Substitutions in a minibinder against a sigma-70 family sigma factor

The target is a bacterial RNA polymerase sigma factor of the sigma-70 family, or possibly one domain of it.

Target sequence: MDEKELITKAKQGNKYCLNLLLQDNYKIVYGFLIKLTGDTHLSQDLVQETLLKATLNINKFKEECKFSTYLIQIAINTHKNYLRKNKIREKHDSLEIELSYNGESKIVNHLKFKEAIKYLQDMPYEKRTSFILKHYYGYSIEEISKILDVSQGTTKSRIHKTVKKLKDLLS

Starting binder sequence: MTEREINRMMLEKYERLAKELDDRKWDSDSSKERAEIDRMLDETYDKILYYLDKLGEKEPEPPSPGVRAFIRIYLGQ

Folding the sequences together gives this model.
């Protein structure tokens, strides 16, 4: 059963199809939240709230994008709401990364890698989110602009500056 | 008015001054006014990449091999 059919039946009240739809997209949304927050406990809470909101509002989904994209939009809004309510601007915890090296040239590359990680950890929310959507998930500029409710020019500028800075740090 | 309608009205006034500095960085509550609204949105993303490179509409540069490797390692695969 393809995604369109699942959505149609879920909108009609078919809970089995709704659950399949949510199951098919859970990993993408949870993985996104992990990359965005760096916090497994928070991400578990946020994905549950995201899925609940999607369930309650399935009839508002206009089907102008994939369901995963719709869930990611909800997840971002849910996360921003959490941050606003808790008056937190949390540092992103880095994912655990195993680096191997065996020489001075690899030591230099390791230090550059650490600088790049710190840059990503310290970057503003909007730039980090845009970068992840573009370069890990492969969304287009147009899709990212719709997800984040900003102009395409703003999206391009955020991503360009991030990629350029990473290039400079890693060169 | 031309020069491509004055670089499309100065790329729509720095895309409406980066959506009014991301809605006054989410309605502040300070943290040194959200790091001085992220250094005035990174100098409004360098005047939205200088009017998207004078309206060639600046395409995103593909990541270099080093950046691609970093993405693969840091974001996981």
């Amino acid at each position: 059963m393809d995604e369109k059919e699942l959505i149609t039946k879920a909108k009609q009240g078919n809970k089995y199809c709704l659950n399949l739809l949510l199951q098919d997209n859970y990993k993408i949304v949870y993985g996104f939240l992990i990359k965005l927050t760096g916090d497994t406990h928070l991400s578990q809470d946020l994905v549950q709230e995201t899925l609940l909101k999607a369930t309650l509002n399935i009839n508002k989904f206009k089907e102008e994008c994939k369901f995963s994209t719709y869930l990611i939009q909800i997840a971002i809004n849910t996360h921003k709401n959490y941050l606003r309510k808790n008056k937190i601007r949390e540092k992103h915890d880095s994912l655990e990364i195993e680096l191997s090296y065996n020489g001075e040239s690899k030591i230099v590359n390791h230090l550059k890698f650490k600088e790049a990680i710190k840059y990503l950890q310290d970057m503003p929310y909007e730039k980090r989110t845009s970068f992840i959507l573009k370069h890990y998930y492969g969304y287009s500029i147009e899709e990212i602009s719709k997800i984040l409710d900003v102009s395409q020019g703003t999206t391009k500028s955020r991503i360009h500056k991030t990629v350029k800075k990473l290039k400079d740090l890693l060169s | 008015m031309t020069e491509r309608e004055i670089n499309r009205m100065m790329l729509e006034k720095y895309e409406r001054l980066a959506k009014e500095l991301d809605d006054r960085k989410w309605d502040s509550d300070s943290s040194k006014e959200r790091a001085e609204i992220d250094r005035m949105l990174d100098e409004t993303y360098d005047k939205i990449l200088y009017y998207l490179d004078k309206l060639g509409e600046k395409e995103p540069e593909p990541p270099s091999p080093g950046v691609r490797a970093f993405i693969r390692i840091y974001l996981g695969q």

Every structure and binding effect described here is a computed prediction, and none has been measured.

1. According to the structural model, changing the binder's D to N at position 46 and I to L at position 71 greatly decreases binding relative to the template, the best design so far and here the starting sequence. D46 forms a salt bridge with target K161, whereas neutral N46 only grazes target G153. L71, in the binder's helix, keeps the contacts with target F131 and H135. The lost charge pair is a plausible cause, but the pose also shifts, so neither substitution can be judged alone.

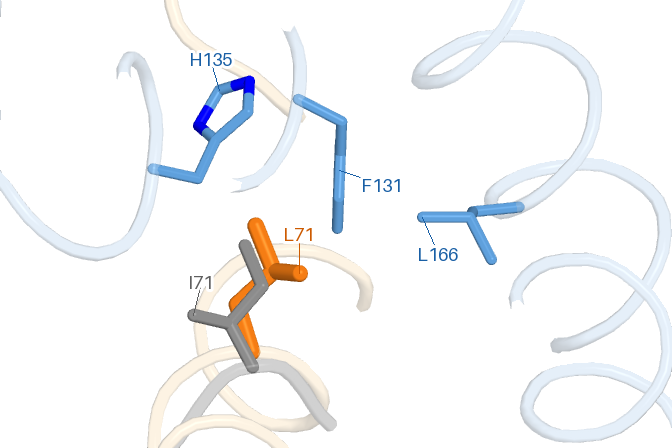
I to L at position 71 is shown near target F131, H135 and L166, with the old side chain gray, the new one orange and target residues blue. Only one of the repeated predictions is pictured each time, with dashes for its possible hydrogen bonds; the text counts only contacts that most of the models share.

2. With E to S at position 15 and G to I at position 76, predicted affinity falls far below the template's. E15 hydrogen bonds to target S151 and the backbone of G153, while the backbone of binder G76 bonds to target Y136. Serine may be too short, and isoleucine may restrict the flexible chain end. The variant cannot be placed reliably, so these remain inferences.

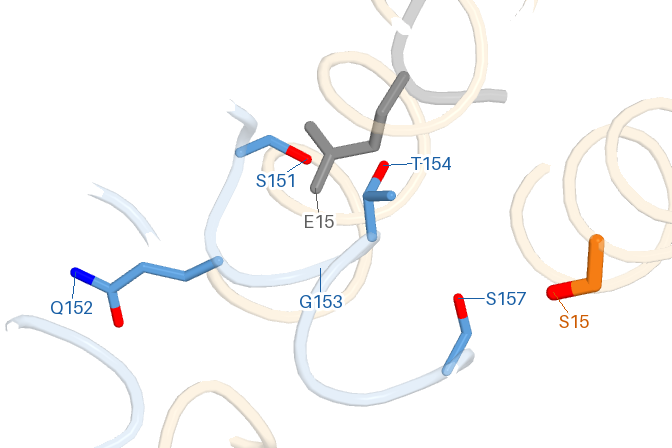
E to S at position 15 is laid onto the template's pose, near target S151, G153 and T154.

3. The variant with E to Y at position 57 and Y to F at position 74 is likely a looser binder, by prediction, than the template. The backbone hydrogen bond from E57 to target K156 disappears, and Y57 finds no lasting partner. F74 still lies against target I117 and L120 but loses I97. Either loss could contribute.

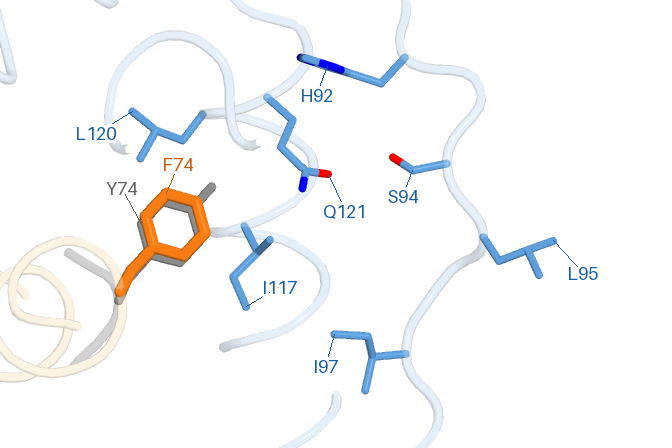
Y to F at position 74 is shown with target I97, I117 and L120.

4. As for Y to I at position 45 with F to Y at position 70, the binder is expected to bind much worse, and its placement is uncertain. Y45 lies across target K127, T154, S157, R158 and K161 and hydrogen bonds to R158; short, branched isoleucine may not cover that surface. F70 sits among target F113, A116, I117, L120, L166 and L170, a nonpolar pocket in which a hydroxyl would probably lack a partner.

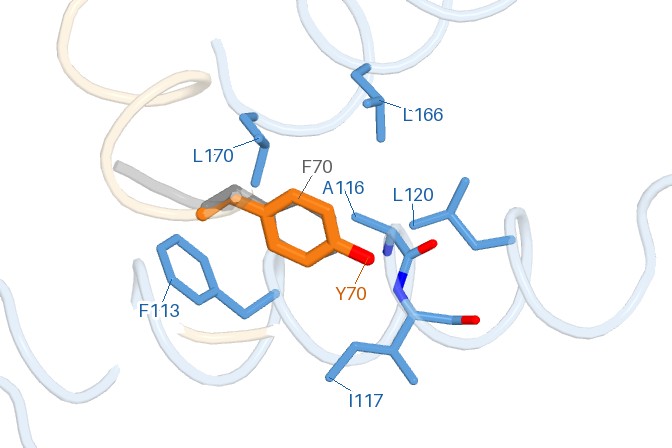
F to Y at position 70 is shown among target F113, A116, I117, L120, L166 and L170.

5. Calculations indicate that D to Y at position 42 with I to V at position 71 strongly disfavors complex formation. D42 pairs with target K127 and K161, salt bridges that tyrosine cannot make. Valine offers less surface than I71 to target F131 and H135. No dependable pose emerges to show which change matters more.

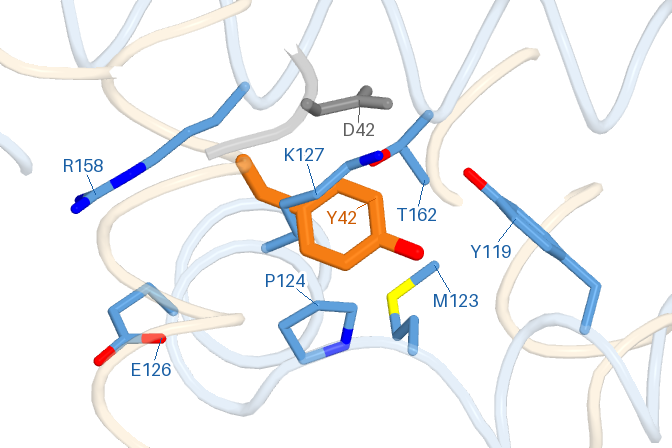
D to Y at position 42 is laid onto the template's pose, near target E126, K127 and R158.

6. Substituting K to Y at position 19 and I to H at position 48 sharply reduces predicted affinity and leaves the binding mode unresolved. Tyrosine removes the charge that pairs K19 with target D149. I48 rests on target G153, where the lack of a side chain allows a close approach that a polar ring may fit poorly.

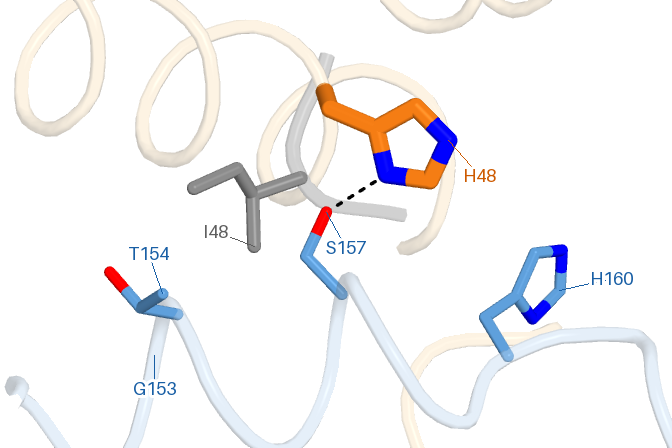
I to H at position 48 is shown with target G153, T154, S157 and H160.

7. In the structural model, D to N at position 38 with P to L at position 63 greatly decreases binding, and no convincing pose is found. D38 touches target P124 and lies near the like charge of E126, so neutralizing it might seem helpful. P63 rests against target H135, and leucine may loosen the loop leading into the binder's helix. The contacts do not settle the cause.

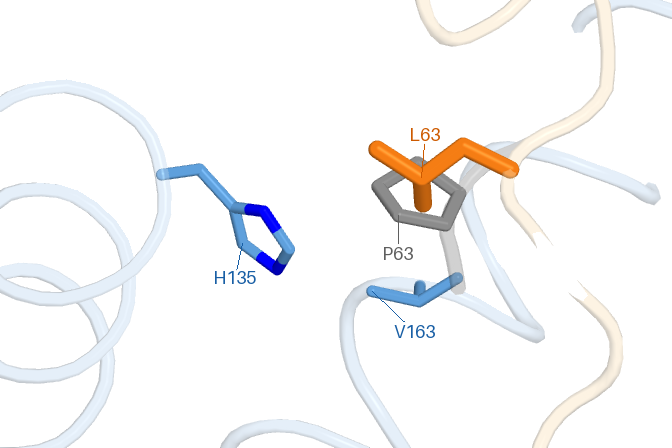
P to L at position 63 is shown with target H135 and V163.

8. For D to Y at position 22 with W to F at position 26, the affinity prediction is a steep decline, with no reliable placement. D22 forms a salt bridge with target R158, despite lying near E126. W26 contacts target K80, L83 and Y125 and hydrogen bonds to E126. Tyrosine lacks the charge, and phenylalanine lacks both the larger ring and its NH donor, so either loss could matter.

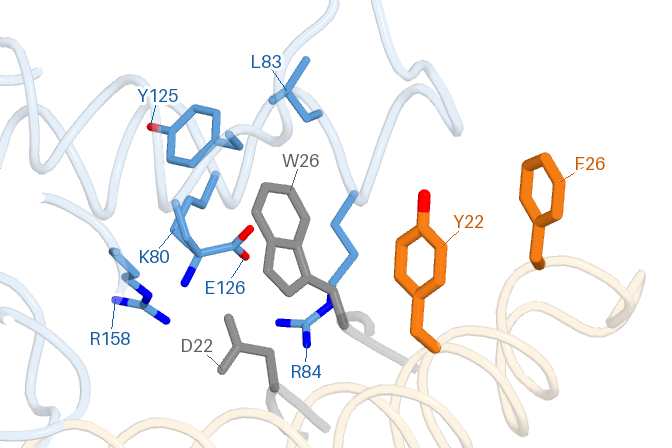
W to F at position 26 and D to Y at position 22 are laid onto the template's pose, near target K80, L83, Y125, E126 and R158.

9. The variant with E to Y at position 15 and I to M at position 71 is computed to bind far more loosely, with no settled pose. Tyrosine probably cannot reproduce the hydrogen bonds that E15 accepts around target S151 and G153. Methionine keeps position 71 nonpolar but is more flexible.

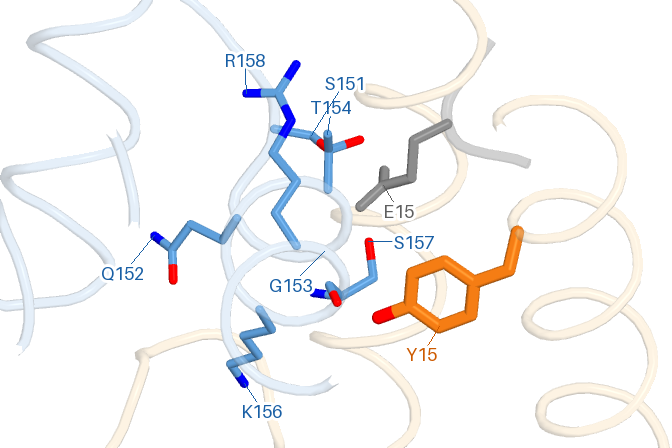
E to Y at position 15 is laid onto the template's pose, near target S151, Q152 and G153.

10. As for I to T at position 48 with I to M at position 71, the binder is predicted to bind about as well as before, and the template stays. T48, branched like isoleucine, still rests on target G153. M71 still meets target F131 and H135, and binder P60 gains contact with target K156. Since methionine is tolerated here, the tyrosine at position 15 is the likelier cause of the loss in variant 9.

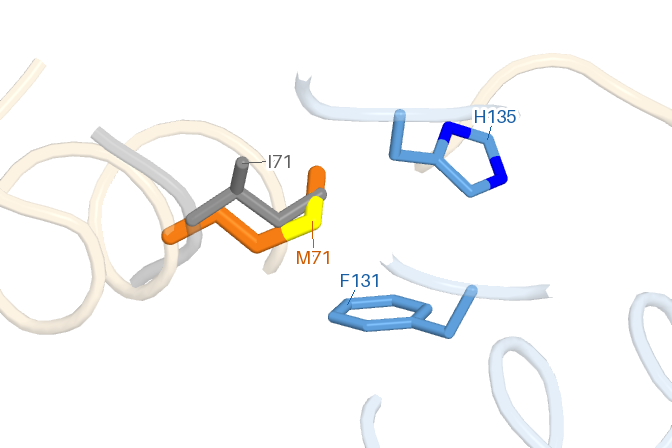
I to M at position 71 is shown with target F131 and H135.

11. Calculations indicate that W to D at position 26 with E to D at position 61 strongly disfavors the complex, whose arrangement becomes uncertain. Aspartate removes the broad ring of W26 and would put a negative charge near target E126. At position 61 the charge survives, but the shorter side chain may not reach target K167, the salt bridge partner of E61.

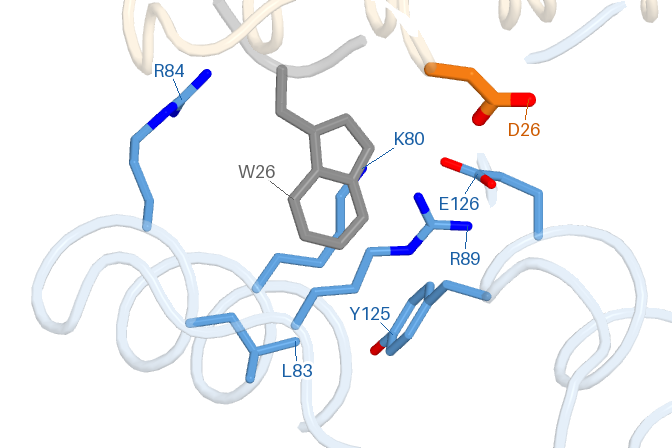
W to D at position 26 is laid onto the template's pose, near target K80, L83, Y125 and E126.

12. Substituting R to E at position 34 and D to Y at position 46 greatly reduces predicted affinity, and no trustworthy pose results. R34 only brushes target R89, whereas D46 forms a salt bridge with target K161. This variant and variant 1 both remove that acid, which suggests that it matters, although each carries a second change.

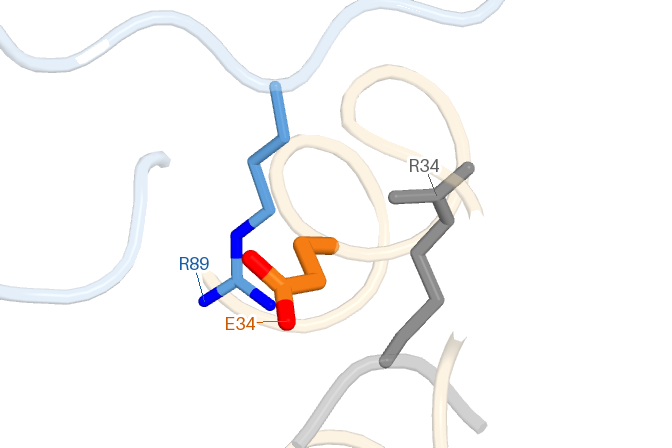
R to E at position 34 is laid onto the template's pose, beside target R89.

13. According to the model, I to H at position 48 with F to Y at position 70 decreases binding severely and leaves the binder without a clear placement. Histidine again replaces a branched side chain over target G153, and tyrosine again brings a hydroxyl to the nonpolar pocket. Both appeared in earlier losses, but neither is isolated.

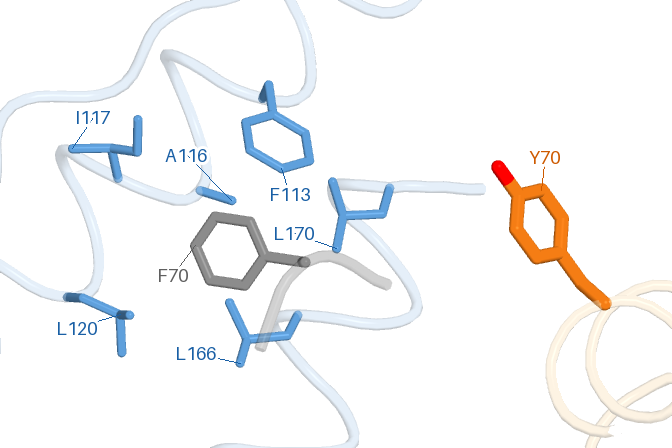
F to Y at position 70 is laid onto the template's pose, among target F113, I117, L120 and L166.

14. For D to S at position 42 with F to M at position 70, predicted affinity drops far below the template's, and the pose is undetermined. Serine gives up the salt bridges to target K127 and K161. Methionine is nonpolar, but may fill the pocket less well than the flat ring of F70.

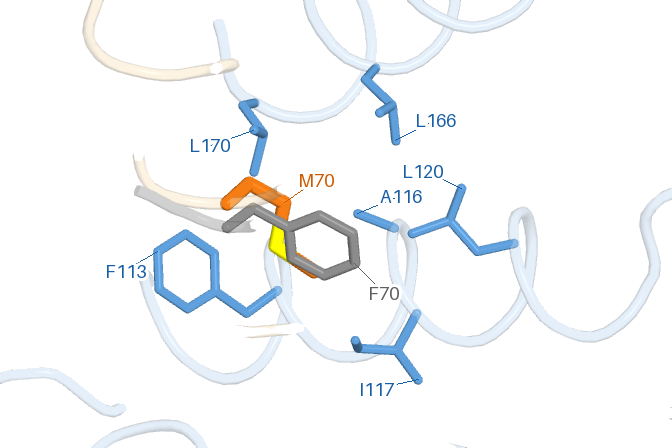
F to M at position 70 is shown among target F113, A116, I117, L120, L166 and L170.

15. The variant with D to E at position 38 and R to A at position 68 is predicted to bind more tightly and becomes the template. Like D38, E38 touches target P124 and stays near E126. Neither arginine nor alanine at helix position 68 holds a steady contact. The gains lie elsewhere: binder W26 adds packing and a backbone hydrogen bond with target R89, and binder I71 reaches target L166. A small adjustment in fit may be responsible, but the substituted residues' own contacts do not explain it.

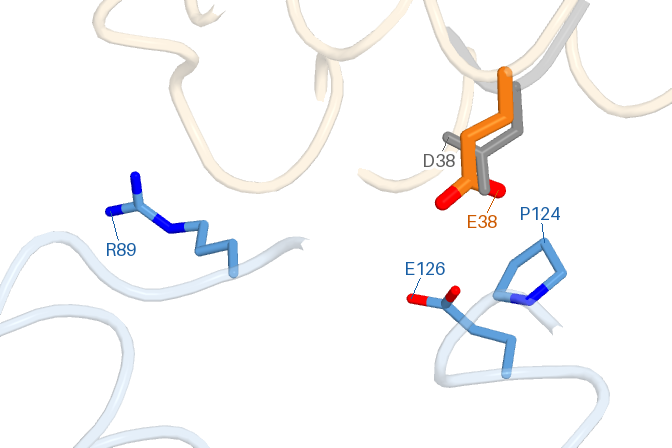
D to E at position 38 is shown with target R89, P124 and E126.

16. As for R to E at position 34 with Y to W at position 74, the binder is expected to bind worse than the new template. E34 turns a like-charge contact with target R89 into a salt bridge. W74 keeps target I97, L120 and F131 and adds I132, but loses the hydrogen bond Y74 now makes to R128. Binder W26 also loses its R89 contacts, and binder Y45 its hydrogen bond to target R158. These losses apparently outweigh the gains.

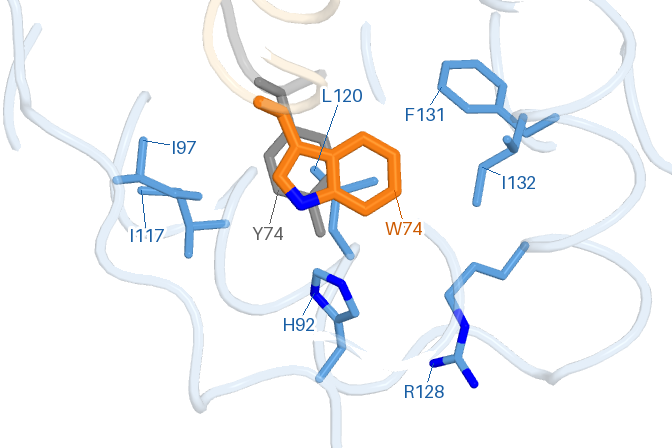
Y to W at position 74 is shown with target I97, L120, R128, F131 and I132.

17. Calculations indicate that W to D at position 26 with V to M at position 67 strongly disfavors binding, leaving no credible pose. Aspartate again removes the ring, which in this template also touches target R89. V67 fits against target L166 and K167, where the longer methionine may be crowded.

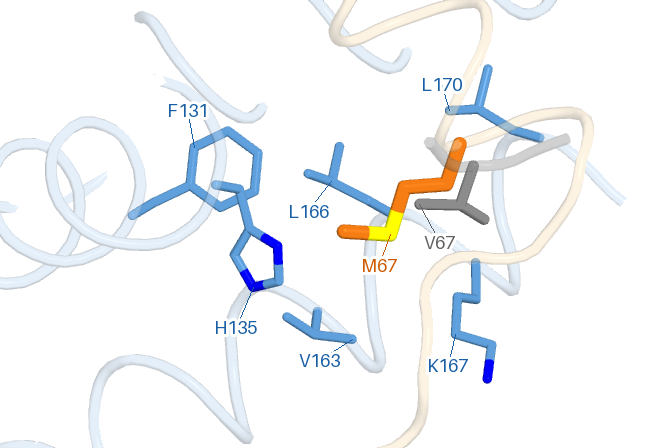
V to M at position 67 is shown with target V163, L166, K167 and L170.

18. Substituting Y to M at position 45 and I to F at position 73 enhances predicted affinity, and both changes are kept. M45 gives up target K127 and the hydrogen bond to R158, but retains packing on T154, S157 and R158 and adds a backbone hydrogen bond to S157. F73, like I73, only skims target F113. Binder D42 loses its salt bridge to target K127, and binder W26 its backbone bond to target R89. Flexible methionine may seat better on this surface, though the contacts neither explain the gain clearly nor assign it to one substitution.

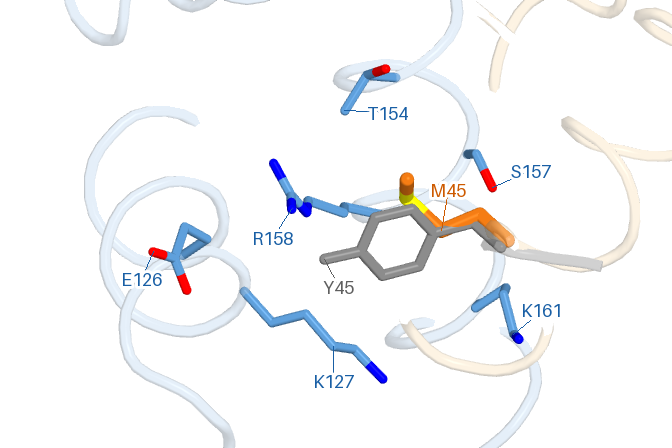
Y to M at position 45 is shown with target K127, T154, S157 and R158.

Variant 18 is the best design overall, carrying E38, M45, A68 and F73. It is predicted to bind far better than the starting design, with a confidently modelled interface.

Final binder sequence: MTEREINRMMLEKYERLAKELDDRKWDSDSSKERAEIERMLDETMDKILYYLDKLGEKEPEPPSPGVAAFIRFYLGQ

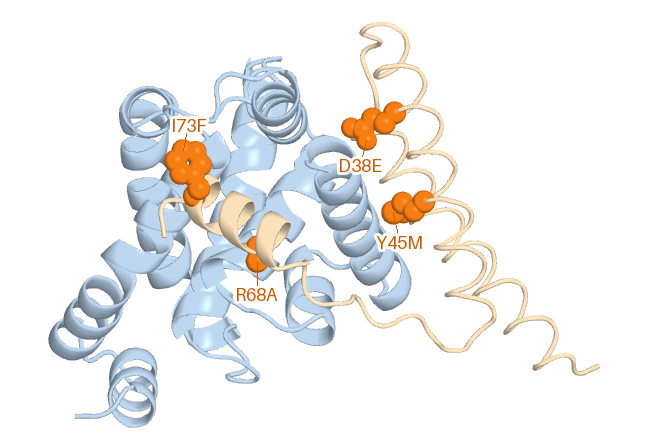
The final complex is shown with the target pale blue, the binder pale orange and the side chains that differ from the start as orange spheres.

For this target, the predictions favor a nonpolar helical face on the binder. F70 fills the pocket between target F113, I117, L120, L166 and L170, flanked by a compact V67 and by isoleucine or methionine at position 71. Tyrosine suits position 74, where it combines packing with a hydrogen bond to target R128.

Along the binder's loops, the predictions favor tryptophan at position 26 against target K80, L83 and Y125, methionine at 45 over target T154, S157 and R158, and a branched isoleucine or threonine at 48 over target G153. Polar partners complete the interface: binder E15 with target S151 and G153, binder K19 with target D149, binder D22 with target R158, and binder D42 and D46 with target K161. Glutamate is accommodated at position 38 despite the nearby target E126.

The predictions argue against removing these loop charges, shrinking W26, replacing F70 or Y74, and placing histidine at 48 or leucine at 63. Because every variant changes a pair of residues, these preferences are inferences rather than isolated effects.